The target is a PH domain-containing protein from Halobacteria.

Target sequence: MVVDTGEEQKRTLVYREIIDRFWILWLMIEVRHDSVAVRLSPFQRSFRQISFREIDDIRITTYSSTTYDGWHWGLRRSSGGDTVYRLRGSRGVELVLTTGTRIFIGTQQPADLKAAITRAMESERAVE

Starting antibody Fv, numbered sequentially along each chain: VH: QVQLQQSRAELARPGASVKMSCKASGYTSTDDLAQWVKQRPGQALEWIGYIDLEEDEIKNNQKFKDKATLTADKSSSTAYMQLSSLTSDDSAVYYCARYFKRPHYWGQGTTLTVSS VL: DIVLTQSPAILSVTPGDSVSLSCRASQSVDFYFHWYQQRSHESPRLLITYTFIRASGIPSRFSGNGSGTDFTLNINSVETEDFGMYFCQQSDSTPFTFGGGTKLEIK

Backbone model:
């Protein structure tokens, strides 16, 4: 019971969003001091952390389900490593990684999410 | 309690079209997705497609792309499937399955008989 | 299309037995996998969704496990209302496909 108190005090979140579908699927989005973390329950047991140093570009964009022939919402992976996390709506933030890999994160607040990531990245760089 | 009512059995001639309905009652939800499934006697279930009433999105099995047209009326919580250019191969029971929050409900099925 | 192969085709048991039904996919479907029950002259009903999530109202004697290509539906202590057909379904890639079914019948 004590572990939760220590974790809450040390963990700094710039942004958090939770999106659910059918009360079964849960997409959790966090902007941390050094990374963007995403988890789509129940398929992922833990967050995928995407370090700010891995991110080349951040774009607000629209996911089109007509360009995909599979699952229209949930976790979608391509053979090239591109990943889509989406449960609701078509709007989101696309992270372009240093490897060229793209990660789309569906969000109900794309401007706020992008701003949170940008601000956190600026704050991390300023710590020198 | 959610109830799904599918339209009554249909008898049609080859070349005709039929439109089936699947009406939900007793529940309102922002998560409303309707799937359509075909079952011929003694055969496995075959997925036709779905329509997401909340997101206004349709996915179709390519096999049924020119056969089945999925539509919906969100205000009445009714999903529709129109089958065109009917042949005897279209004779089957057609089920509607709806997602509302966690429950996954199936309608009673609509039997279609196509005879010359 | 992803082919789902269910085994066995027929499973004869006495009420009270515990059983496992198998379904194998021709390629990975991750956790996008579902189990349905269809009793004689009834509509299908969802038992398990996303591999291991019981649908609302489904008794705890039903459970699912697996991942990728190999999936199992478990029924602990079969009851008389459990006899009927069981189908698996994948929803990873369109077209979504169903297995051919396993008939659970009384011995």
């Amino acid at each position: 019971m004590v572990v939760d108190t220590g974790e809450e005090q040390k963990r700094t979140l710039v942004y958090r969003e939770i999106i659910d579908r059918f009360w079964i699927l849960w997409l959790m989005i966090e902007v941390r001091h050094d990374s963007v973390a995403v988890r789509l329950s129940p398929f992922q047991r833990s967050f995928r952390q995407i370090s700010f140093r891995e991110i080349d570009d951040i774009r607000i964009t629209t996911y089109s389900s007509t360009t995909y022939d599979g699952w229209h919402w949930g976790l979608r992976r391509s053979s090239g490593g591109d990943t889509v996390y989406r449960l609701r709506g078509s709007r989101g933030v696309e992270l372009v990684l240093t490897t060229g890999t793209r990660i789309f994160i569906g969000t109900q607040q794309p401007a706020d999410l992008k701003a949170a990531i940008t601000r956190a990245m600026e704050s991390e760089r300023a710590v020198e | 309690q959610v109830q799904l009512q599918q339209s009554r059995a249909e008898l049609a001639r080859p070349g005709a079209s039929v439109k089936m309905s699947c009406k939900a009652s007793g529940y309102t939800s922002t998560d409303d997705l309707a799937q359509w499934v075909k079952q011929r006697p003694g055969q496995a279930l075959e997925w036709i497609g779905y329509i997401d009433l909340e997101e206004d999105e349709i996915k179709n099995n390519q096999k049924f792309k020119d056969k089945a047209t999925l539509t919906a009326d969100k205000s009445s919580s009714t999903a529709y499937m129109q089958l065109s250019s009917l042949t005897s191969d279209d004779s089957a029971v057609y089920y509607c399955a709806r997602y509302f929050k966690r429950p996954h409900y199936w309608g009673q099925g609509t039997t279609l008989t196509v005879s010359s | 299309d992803i082919v789902l192969t269910q085994s066995p085709a027929i499973l004869s048991v006495t009420p009270g037995d515990s059983v496992s039904l198998s379904c194998r996919a021709s390629q990975s479907v991750d956790f996008y996998f579902h189990w349905y029950q269809q009793r004689s002259h009834e509509s299908p009903r969802l038992l398990i969704t996303y591999t291991f999530i019981r649908a609302s109202g489904i008794p705890s004697r039903f459970s699912g496990n697996g991942s990728g290509t190999d999936f199992t539906l478990n029924i602990n202590s079969v009851e008389t209302e459990d006899f009927g057909m069981y189908f698996c379904q994948q929803s990873d890639s369109t077209p979504f496909t169903f297995g051919g079914g396993t008939k659970l019948e009384i011995k």

All structures and binding outcomes here come from computed models of the complex, not from measurement.

## Round 1

Is the heavy-chain p.Tyr50Leu/light-chain p.Tyr32Asp variant a stronger or weaker binder than the reference, our best design so far and for now the starting one? Weaker, by prediction.

In the reference, heavy-chain Tyr50 in CDR-H2 only grazes target His72. Light-chain Tyr32 in CDR-L1 lies against target Phe43 and Trp71 and hydrogen-bonds to the backbone of Leu75. The variant cannot be placed reliably. Trading a ring for a small charged group among aromatics is plausibly costly, though either mutation could be responsible.

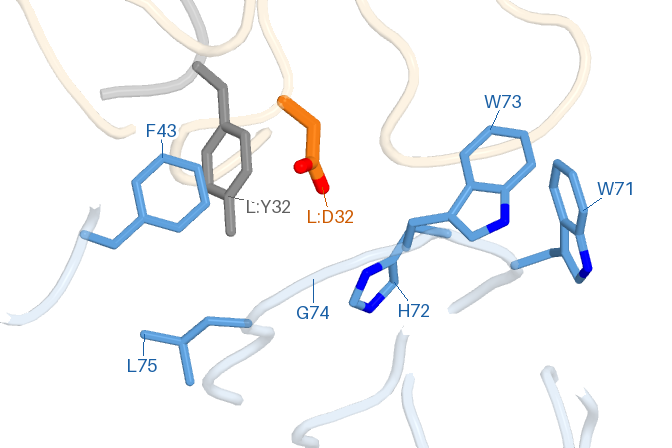
Light-chain p.Tyr32Asp near target Phe43, Trp71 and Leu75, with the old side chain gray, the new one orange and target residues blue. Throughout, dashed lines are the polar contacts of just the one model drawn; the description keeps to bonds found in a majority of the models.

## Round 2

Were the binder to carry heavy-chain p.Glu55Asp/light-chain p.Phe31Tyr, how would it fare? Likely worse than the reference.

Heavy-chain Glu55 in CDR-H2 rests against target Arg88 and hydrogen-bonds to the Gly89 backbone, while light-chain Phe31 in CDR-L1 meets target Phe43. No dependable binding mode emerges for the variant. Aspartate keeps the charge but may be too short to reach, although this pair cannot establish that.

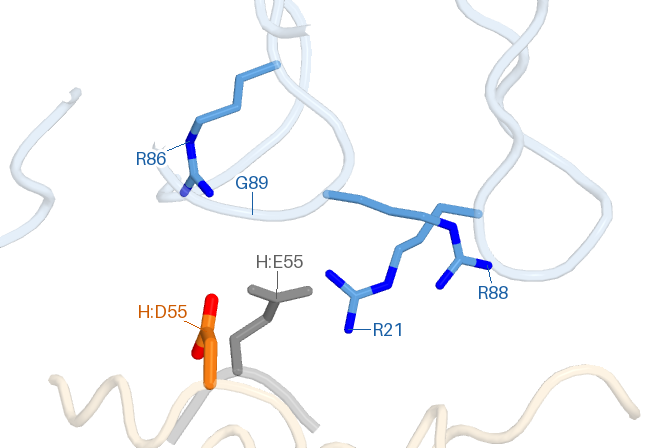
Heavy-chain p.Glu55Asp, overlaid on the reference pose, near target Arg21, Arg86, Arg88 and Gly89.

## Round 3

If we make light-chain p.Tyr32Leu/p.Asp92Tyr, do we lose affinity? Yes, predicted affinity falls.

Leucine has neither the ring nor the hydroxyl that Tyr32 offers the target. Asp92 in CDR-L3 hydrogen-bonds through its backbone to target Arg76, and tyrosine removes a negative charge beside that arginine. Either loss could matter, and the variant's placement is too uncertain to show new contacts.

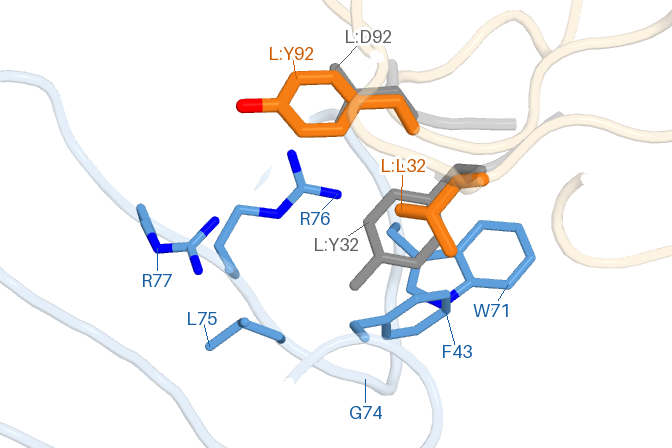
Light-chain p.Tyr32Leu/p.Asp92Tyr, overlaid on the reference pose, near target Phe43, Trp71, Leu75 and Arg76.

## Round 4

Does heavy-chain p.Asp52Trp/light-chain p.Ser91Val favour or disfavour binding? It is predicted to disfavour it.

Heavy-chain Asp52 in CDR-H2 forms a salt bridge with target Arg21, which neutral, bulky tryptophan cannot make. Light-chain Ser91 in CDR-L3 nestles against target Trp71, where branched valine might crowd the ring. With no trustworthy model of the complex, both remain suspects.

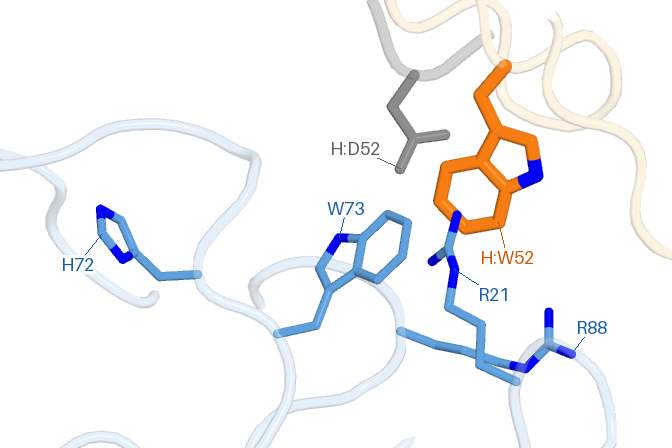
Heavy-chain p.Asp52Trp near target Arg21, His72, Trp73 and Arg88.

## Round 5

Does heavy-chain p.Leu33Tyr/p.Asp52Arg help or hurt? It hurts predicted binding.

Leu33 in CDR-H1 makes a hydrophobic contact with target Trp73, and tyrosine needs more room. Arginine at position 52 replaces the partner of target Arg21 with a like charge. Crowding or repulsion could explain why the variant finds no convincing fit.

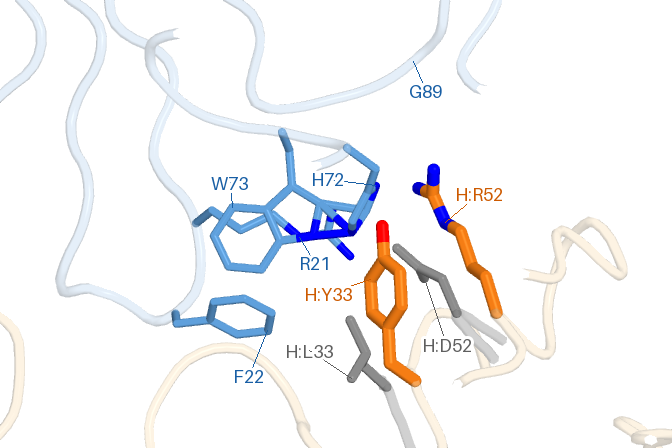
Heavy-chain p.Leu33Tyr/p.Asp52Arg, overlaid on the reference pose, near target Arg21, Phe22 and Trp73.

## Round 6

Is heavy-chain p.Leu33Tyr alone likely to hurt the interaction? Yes, it likely does.

Even with Asp52 intact, the binder loses its well-defined placement, so this mutation suffices to do harm. The space beside target Trp73 apparently suits a compact hydrophobic side chain better than a long, rigid ring.

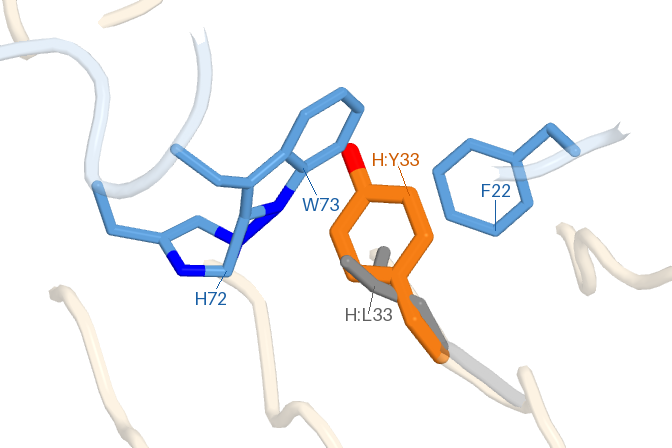
Heavy-chain p.Leu33Tyr, overlaid on the reference pose, near target Phe22, His72 and Trp73.

## Round 7

Is the heavy-chain p.Lys101Phe variant stronger or weaker than the reference? It is computed to be weaker.

Lys101 in CDR-H3 lies along target Trp23, and the phenylalanine variant has no reliable bound arrangement. Lysine's flexible chain can follow a ring's surface while its charged tip stays in water, something phenylalanine may be unable to imitate here.

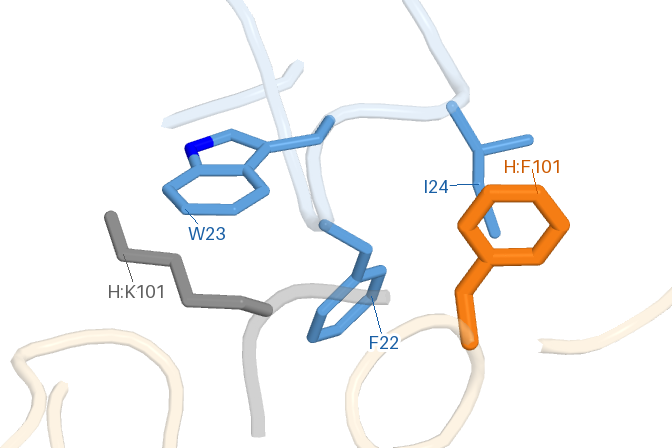
Heavy-chain p.Lys101Phe, overlaid on the reference pose, near target Phe22, Trp23 and Ile24.

## Round 8

How would a binder carrying heavy-chain p.Asp52Asn fare? Likely worse than the reference.

Asparagine is about the size of aspartate but cannot form the salt bridge to target Arg21, and the modelled complex becomes uncertain. This points to the negative charge as what matters, consistent with the tryptophan and arginine variants.

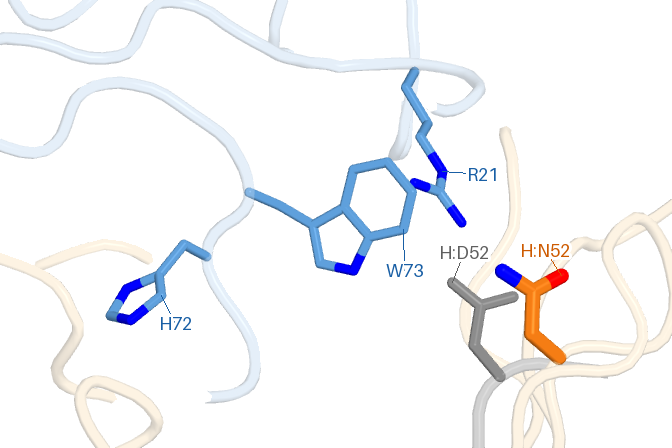
Heavy-chain p.Asp52Asn near target Arg21, His72 and Trp73.

## Round 9

Do we lose affinity with heavy-chain p.Tyr50Arg? Yes, it is expected to fall.

Tyr50's faint contact with target His72 hardly explains why the arginine variant cannot be positioned with confidence. Since the leucine variant also fared worse, albeit with a second mutation, the ring may help shape the binding surface.

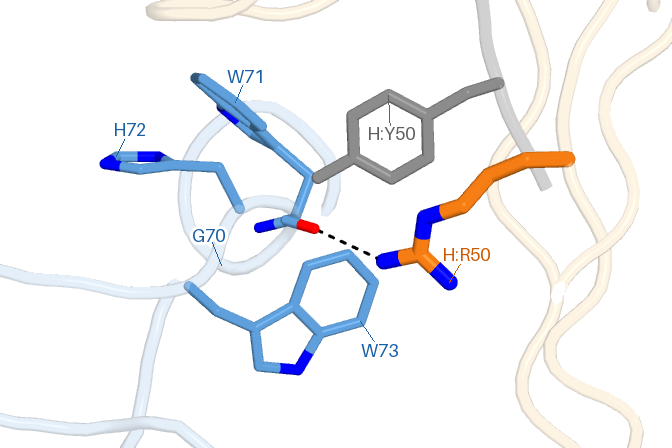
Heavy-chain p.Tyr50Arg near target Trp71, His72 and Trp73.

## Round 10

Does light-chain p.Ser91Ala/p.Thr94Ala favour or disfavour binding? The prediction is that it disfavours binding.

These CDR-L3 residues sit against target Trp71 and Gly70, respectively. Both alanines remove a hydroxyl, and no clear binding mode remains. Small polar groups may suit this target loop, as the variant with valine at position 91 also hints, but neither position is tested alone.

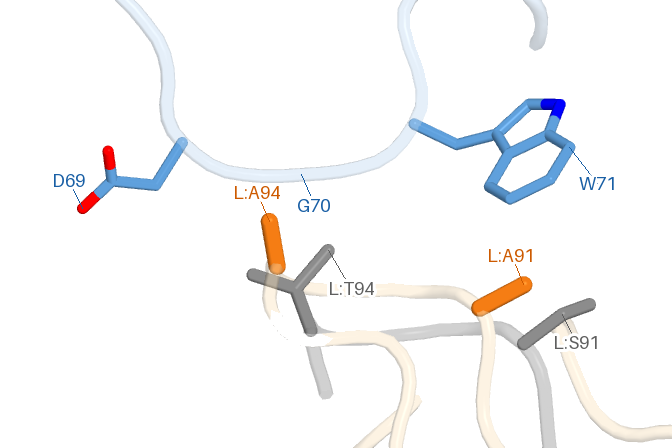
Light-chain p.Ser91Ala/p.Thr94Ala near target Asp69, Gly70 and Trp71.

## Round 11

Does light-chain p.Phe52Leu/p.Ser93Thr help or hurt? Neither: predicted binding is about the same, and the reference stays.

Phe52 in CDR-L2 leans on target Pro42, whereas leucine makes no lasting contact. In CDR-L3, Ser93 brushes target Gly70 and threonine brushes Asp69 instead. Light-chain Tyr50 also loses touch with target Ile24. These contacts seem dispensable, at least in this combination.

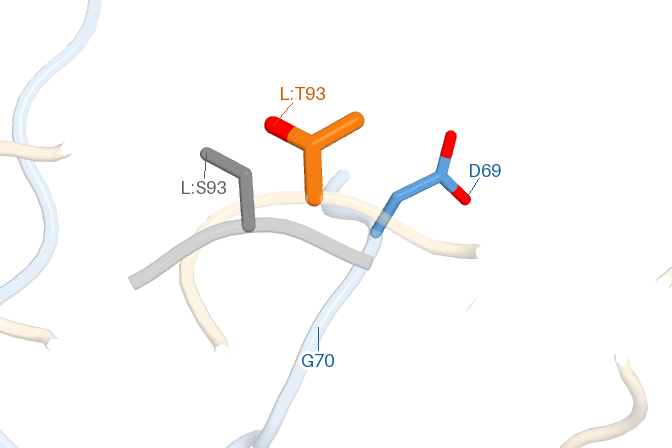
Light-chain p.Ser93Thr near target Asp69 and Gly70.

## Round 12

Is light-chain p.Tyr32Phe/p.Ser93Asp likely to hurt the interaction? Yes, it probably hurts.

Phenylalanine keeps the ring but lacks the hydroxyl for bonding to the backbone of target Leu75. Aspartate at position 93 adds a negative charge near target Asp69. The complex is poorly determined, and either could be the cause, though every variant replacing Tyr32 has lost both that hydroxyl and predicted affinity.

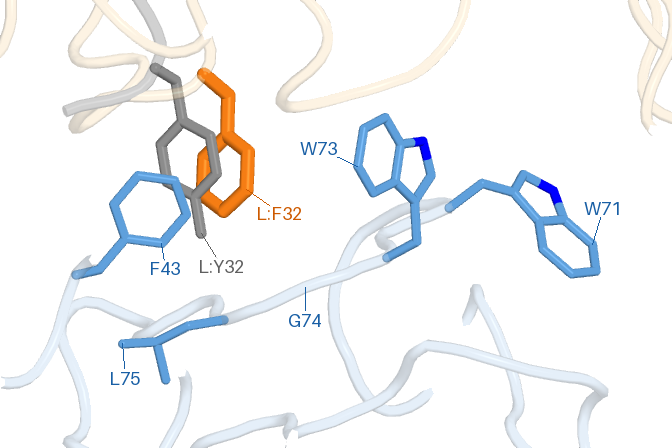
Light-chain p.Tyr32Phe near target Phe43, Trp71, Trp73 and Leu75.

## Round 13

Is the heavy-chain p.Pro103Gly variant a stronger or weaker binder? Stronger, by prediction, and it becomes the reference.

Pro103 in CDR-H3 has no consistent contact with the target, and glycine only skims target Trp23. The larger changes lie elsewhere. Heavy-chain Lys101 stops lying along Trp23, forming instead a backbone-to-backbone hydrogen bond with it and a salt bridge to target Asp20. Heavy-chain Glu54 gains a salt bridge to target Arg88, while light-chain Phe52 leaves target Pro42. Replacing rigid proline with flexible glycine probably lets the loop settle more favourably.

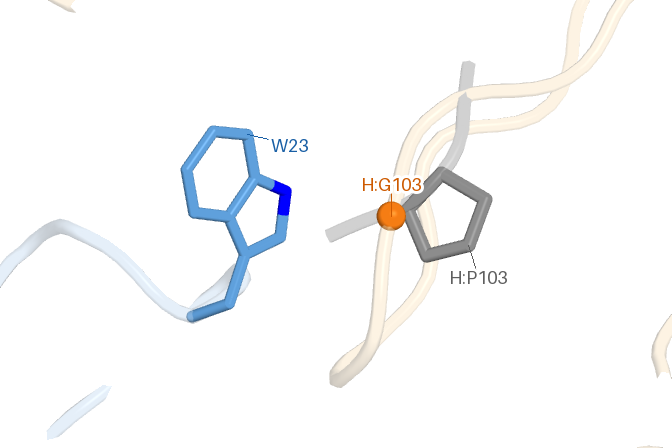
Heavy-chain p.Pro103Gly near target Trp23.

## Round 14

Were we to add light-chain p.Ala55Gln, how would the binder fare? Likely far worse than the new reference.

Ala55 in CDR-L2 has no regular target partner, and glutamine just reaches target Ile24. Light-chain Phe52 and Ser91 gain contacts with target Pro42 and Trp71, so the contacts do not explain the large drop. A longer polar side chain may sit poorly beside target Trp23 and Ile24.

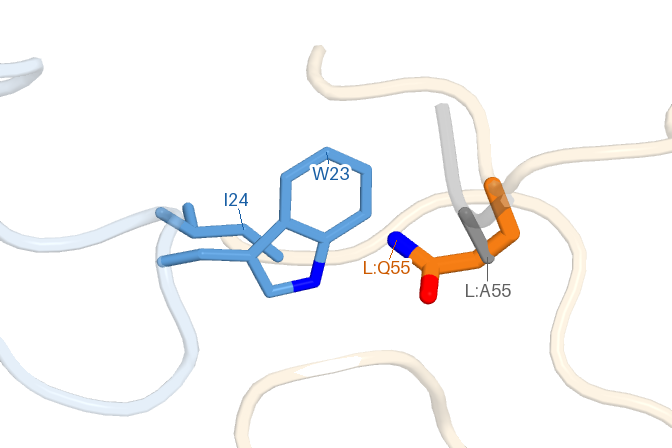
Light-chain p.Ala55Gln near target Trp23 and Ile24.

## Round 15

If we make light-chain p.Phe31Tyr/p.Thr51Ile, do we lose affinity? No, we are predicted to gain it, and both mutations join the reference.

Tyr31 keeps the aromatic contact with target Phe43, and position 51 in CDR-L2 stays off the target. Heavy-chain Leu33 gains contact with target Trp71, heavy-chain Glu54 a salt bridge to target Arg21, and heavy-chain Glu57 a hydrogen bond to target His72. Heavy-chain Asp31 no longer rests on target Phe22.

These distant changes suggest a shift in how the binder sits, which cannot be credited to either mutation alone. Tyr31's acceptability here casts more suspicion on heavy-chain p.Glu55Asp in round 2, though the background differs.

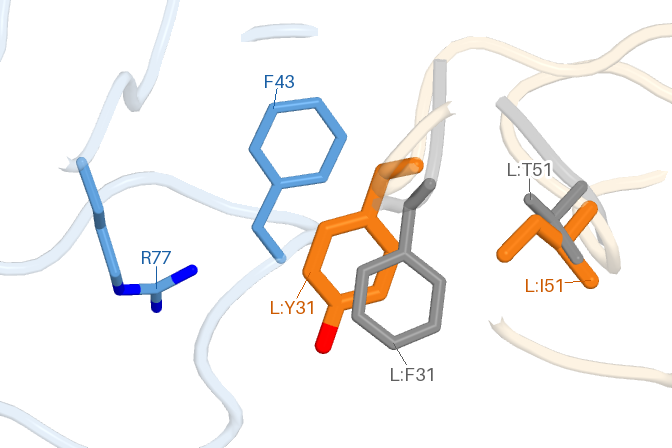
Light-chain p.Phe31Tyr/p.Thr51Ile with target Phe43 and Arg77.

## Round 16

Does heavy-chain p.His104Glu/light-chain p.Ile53Thr favour or disfavour binding? It favours predicted binding, and both mutations are kept.

Heavy-chain His104 in CDR-H3 presses against target Trp23, which glutamate scarcely reaches. Light-chain Ile53 in CDR-L2 meets target Ile24 and Pro42, while threonine retains only Ile24. Heavy-chain Lys101 also loses its salt bridge to target Asp20.

In exchange, heavy-chain Asp31 hydrogen-bonds through its backbone to target Arg21, and heavy-chain Glu55 gains a hydrogen bond to target Trp73 and a salt bridge to Arg86. These gains may outweigh the local losses, but the two mutations' roles cannot be separated.

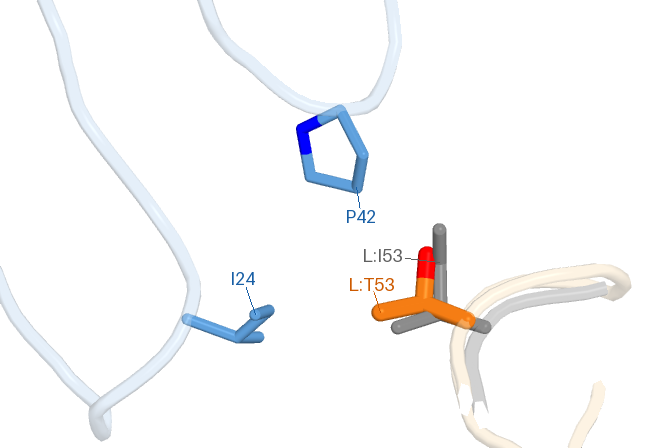
Light-chain p.Ile53Thr near target Ile24 and Pro42.

## What the predictions favour

The best design carries heavy-chain p.Pro103Gly/p.His104Glu and light-chain p.Phe31Tyr/p.Thr51Ile/p.Ile53Thr. It is predicted to bind far better than the starting design, with a confidently modelled interface.

Final sequence: VH: QVQLQQSRAELARPGASVKMSCKASGYTSTDDLAQWVKQRPGQALEWIGYIDLEEDEIKNNQKFKDKATLTADKSSSTAYMQLSSLTSDDSAVYYCARYFKRGEYWGQGTTLTVSS VL: DIVLTQSPAILSVTPGDSVSLSCRASQSVDYYFHWYQQRSHESPRLLITYIFTRASGIPSRFSGNGSGTDFTLNINSVETEDFGMYFCQQSDSTPFTFGGGTKLEIK

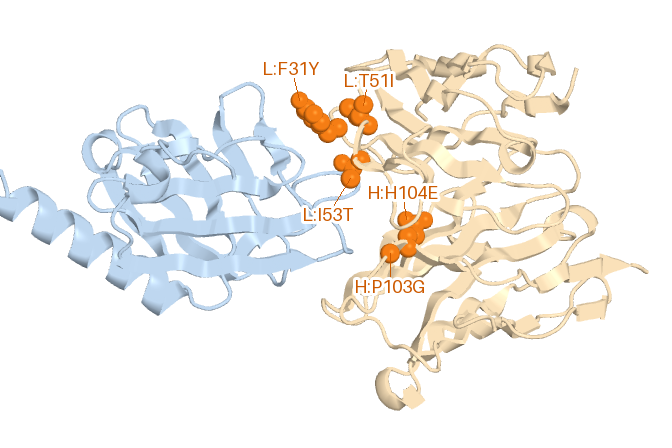
The final complex, with the target pale blue, the binder pale orange and the side chains that differ from the start as orange spheres.

The predictions favour acidic side chains facing target Arg21, Arg86 and Arg88, supplied by heavy-chain Asp31, Asp52, Glu54 and Glu55. The evidence is clearest for Asp52, where even asparagine falls short. Light-chain Asp92 similarly pairs with target Arg76.

The target's aromatic surface, including Phe22, Phe43, Trp71 and Trp73, is best matched by compact heavy-chain Leu33 and by tyrosines at heavy-chain 50 and 99 and light-chain 31, 32 and 50. Several of these combine ring contacts with hydrogen bonds. Small polar light-chain Ser91 and Thr94 fit against the target loop from Asp69 to Trp71. Near target Trp23, the models prefer flexible heavy-chain Gly103 and small light-chain Ala55.

The predictions argue against neutralising heavy-chain Asp52, putting tyrosine at heavy-chain 33, arginine at heavy-chain 50 or phenylalanine at heavy-chain 101, and lengthening light-chain Ala55 to glutamine. Replacing light-chain Tyr32 also looks risky, though it is only tested in pairs. The computed gains come from keeping these central residues and adjusting the positions around them.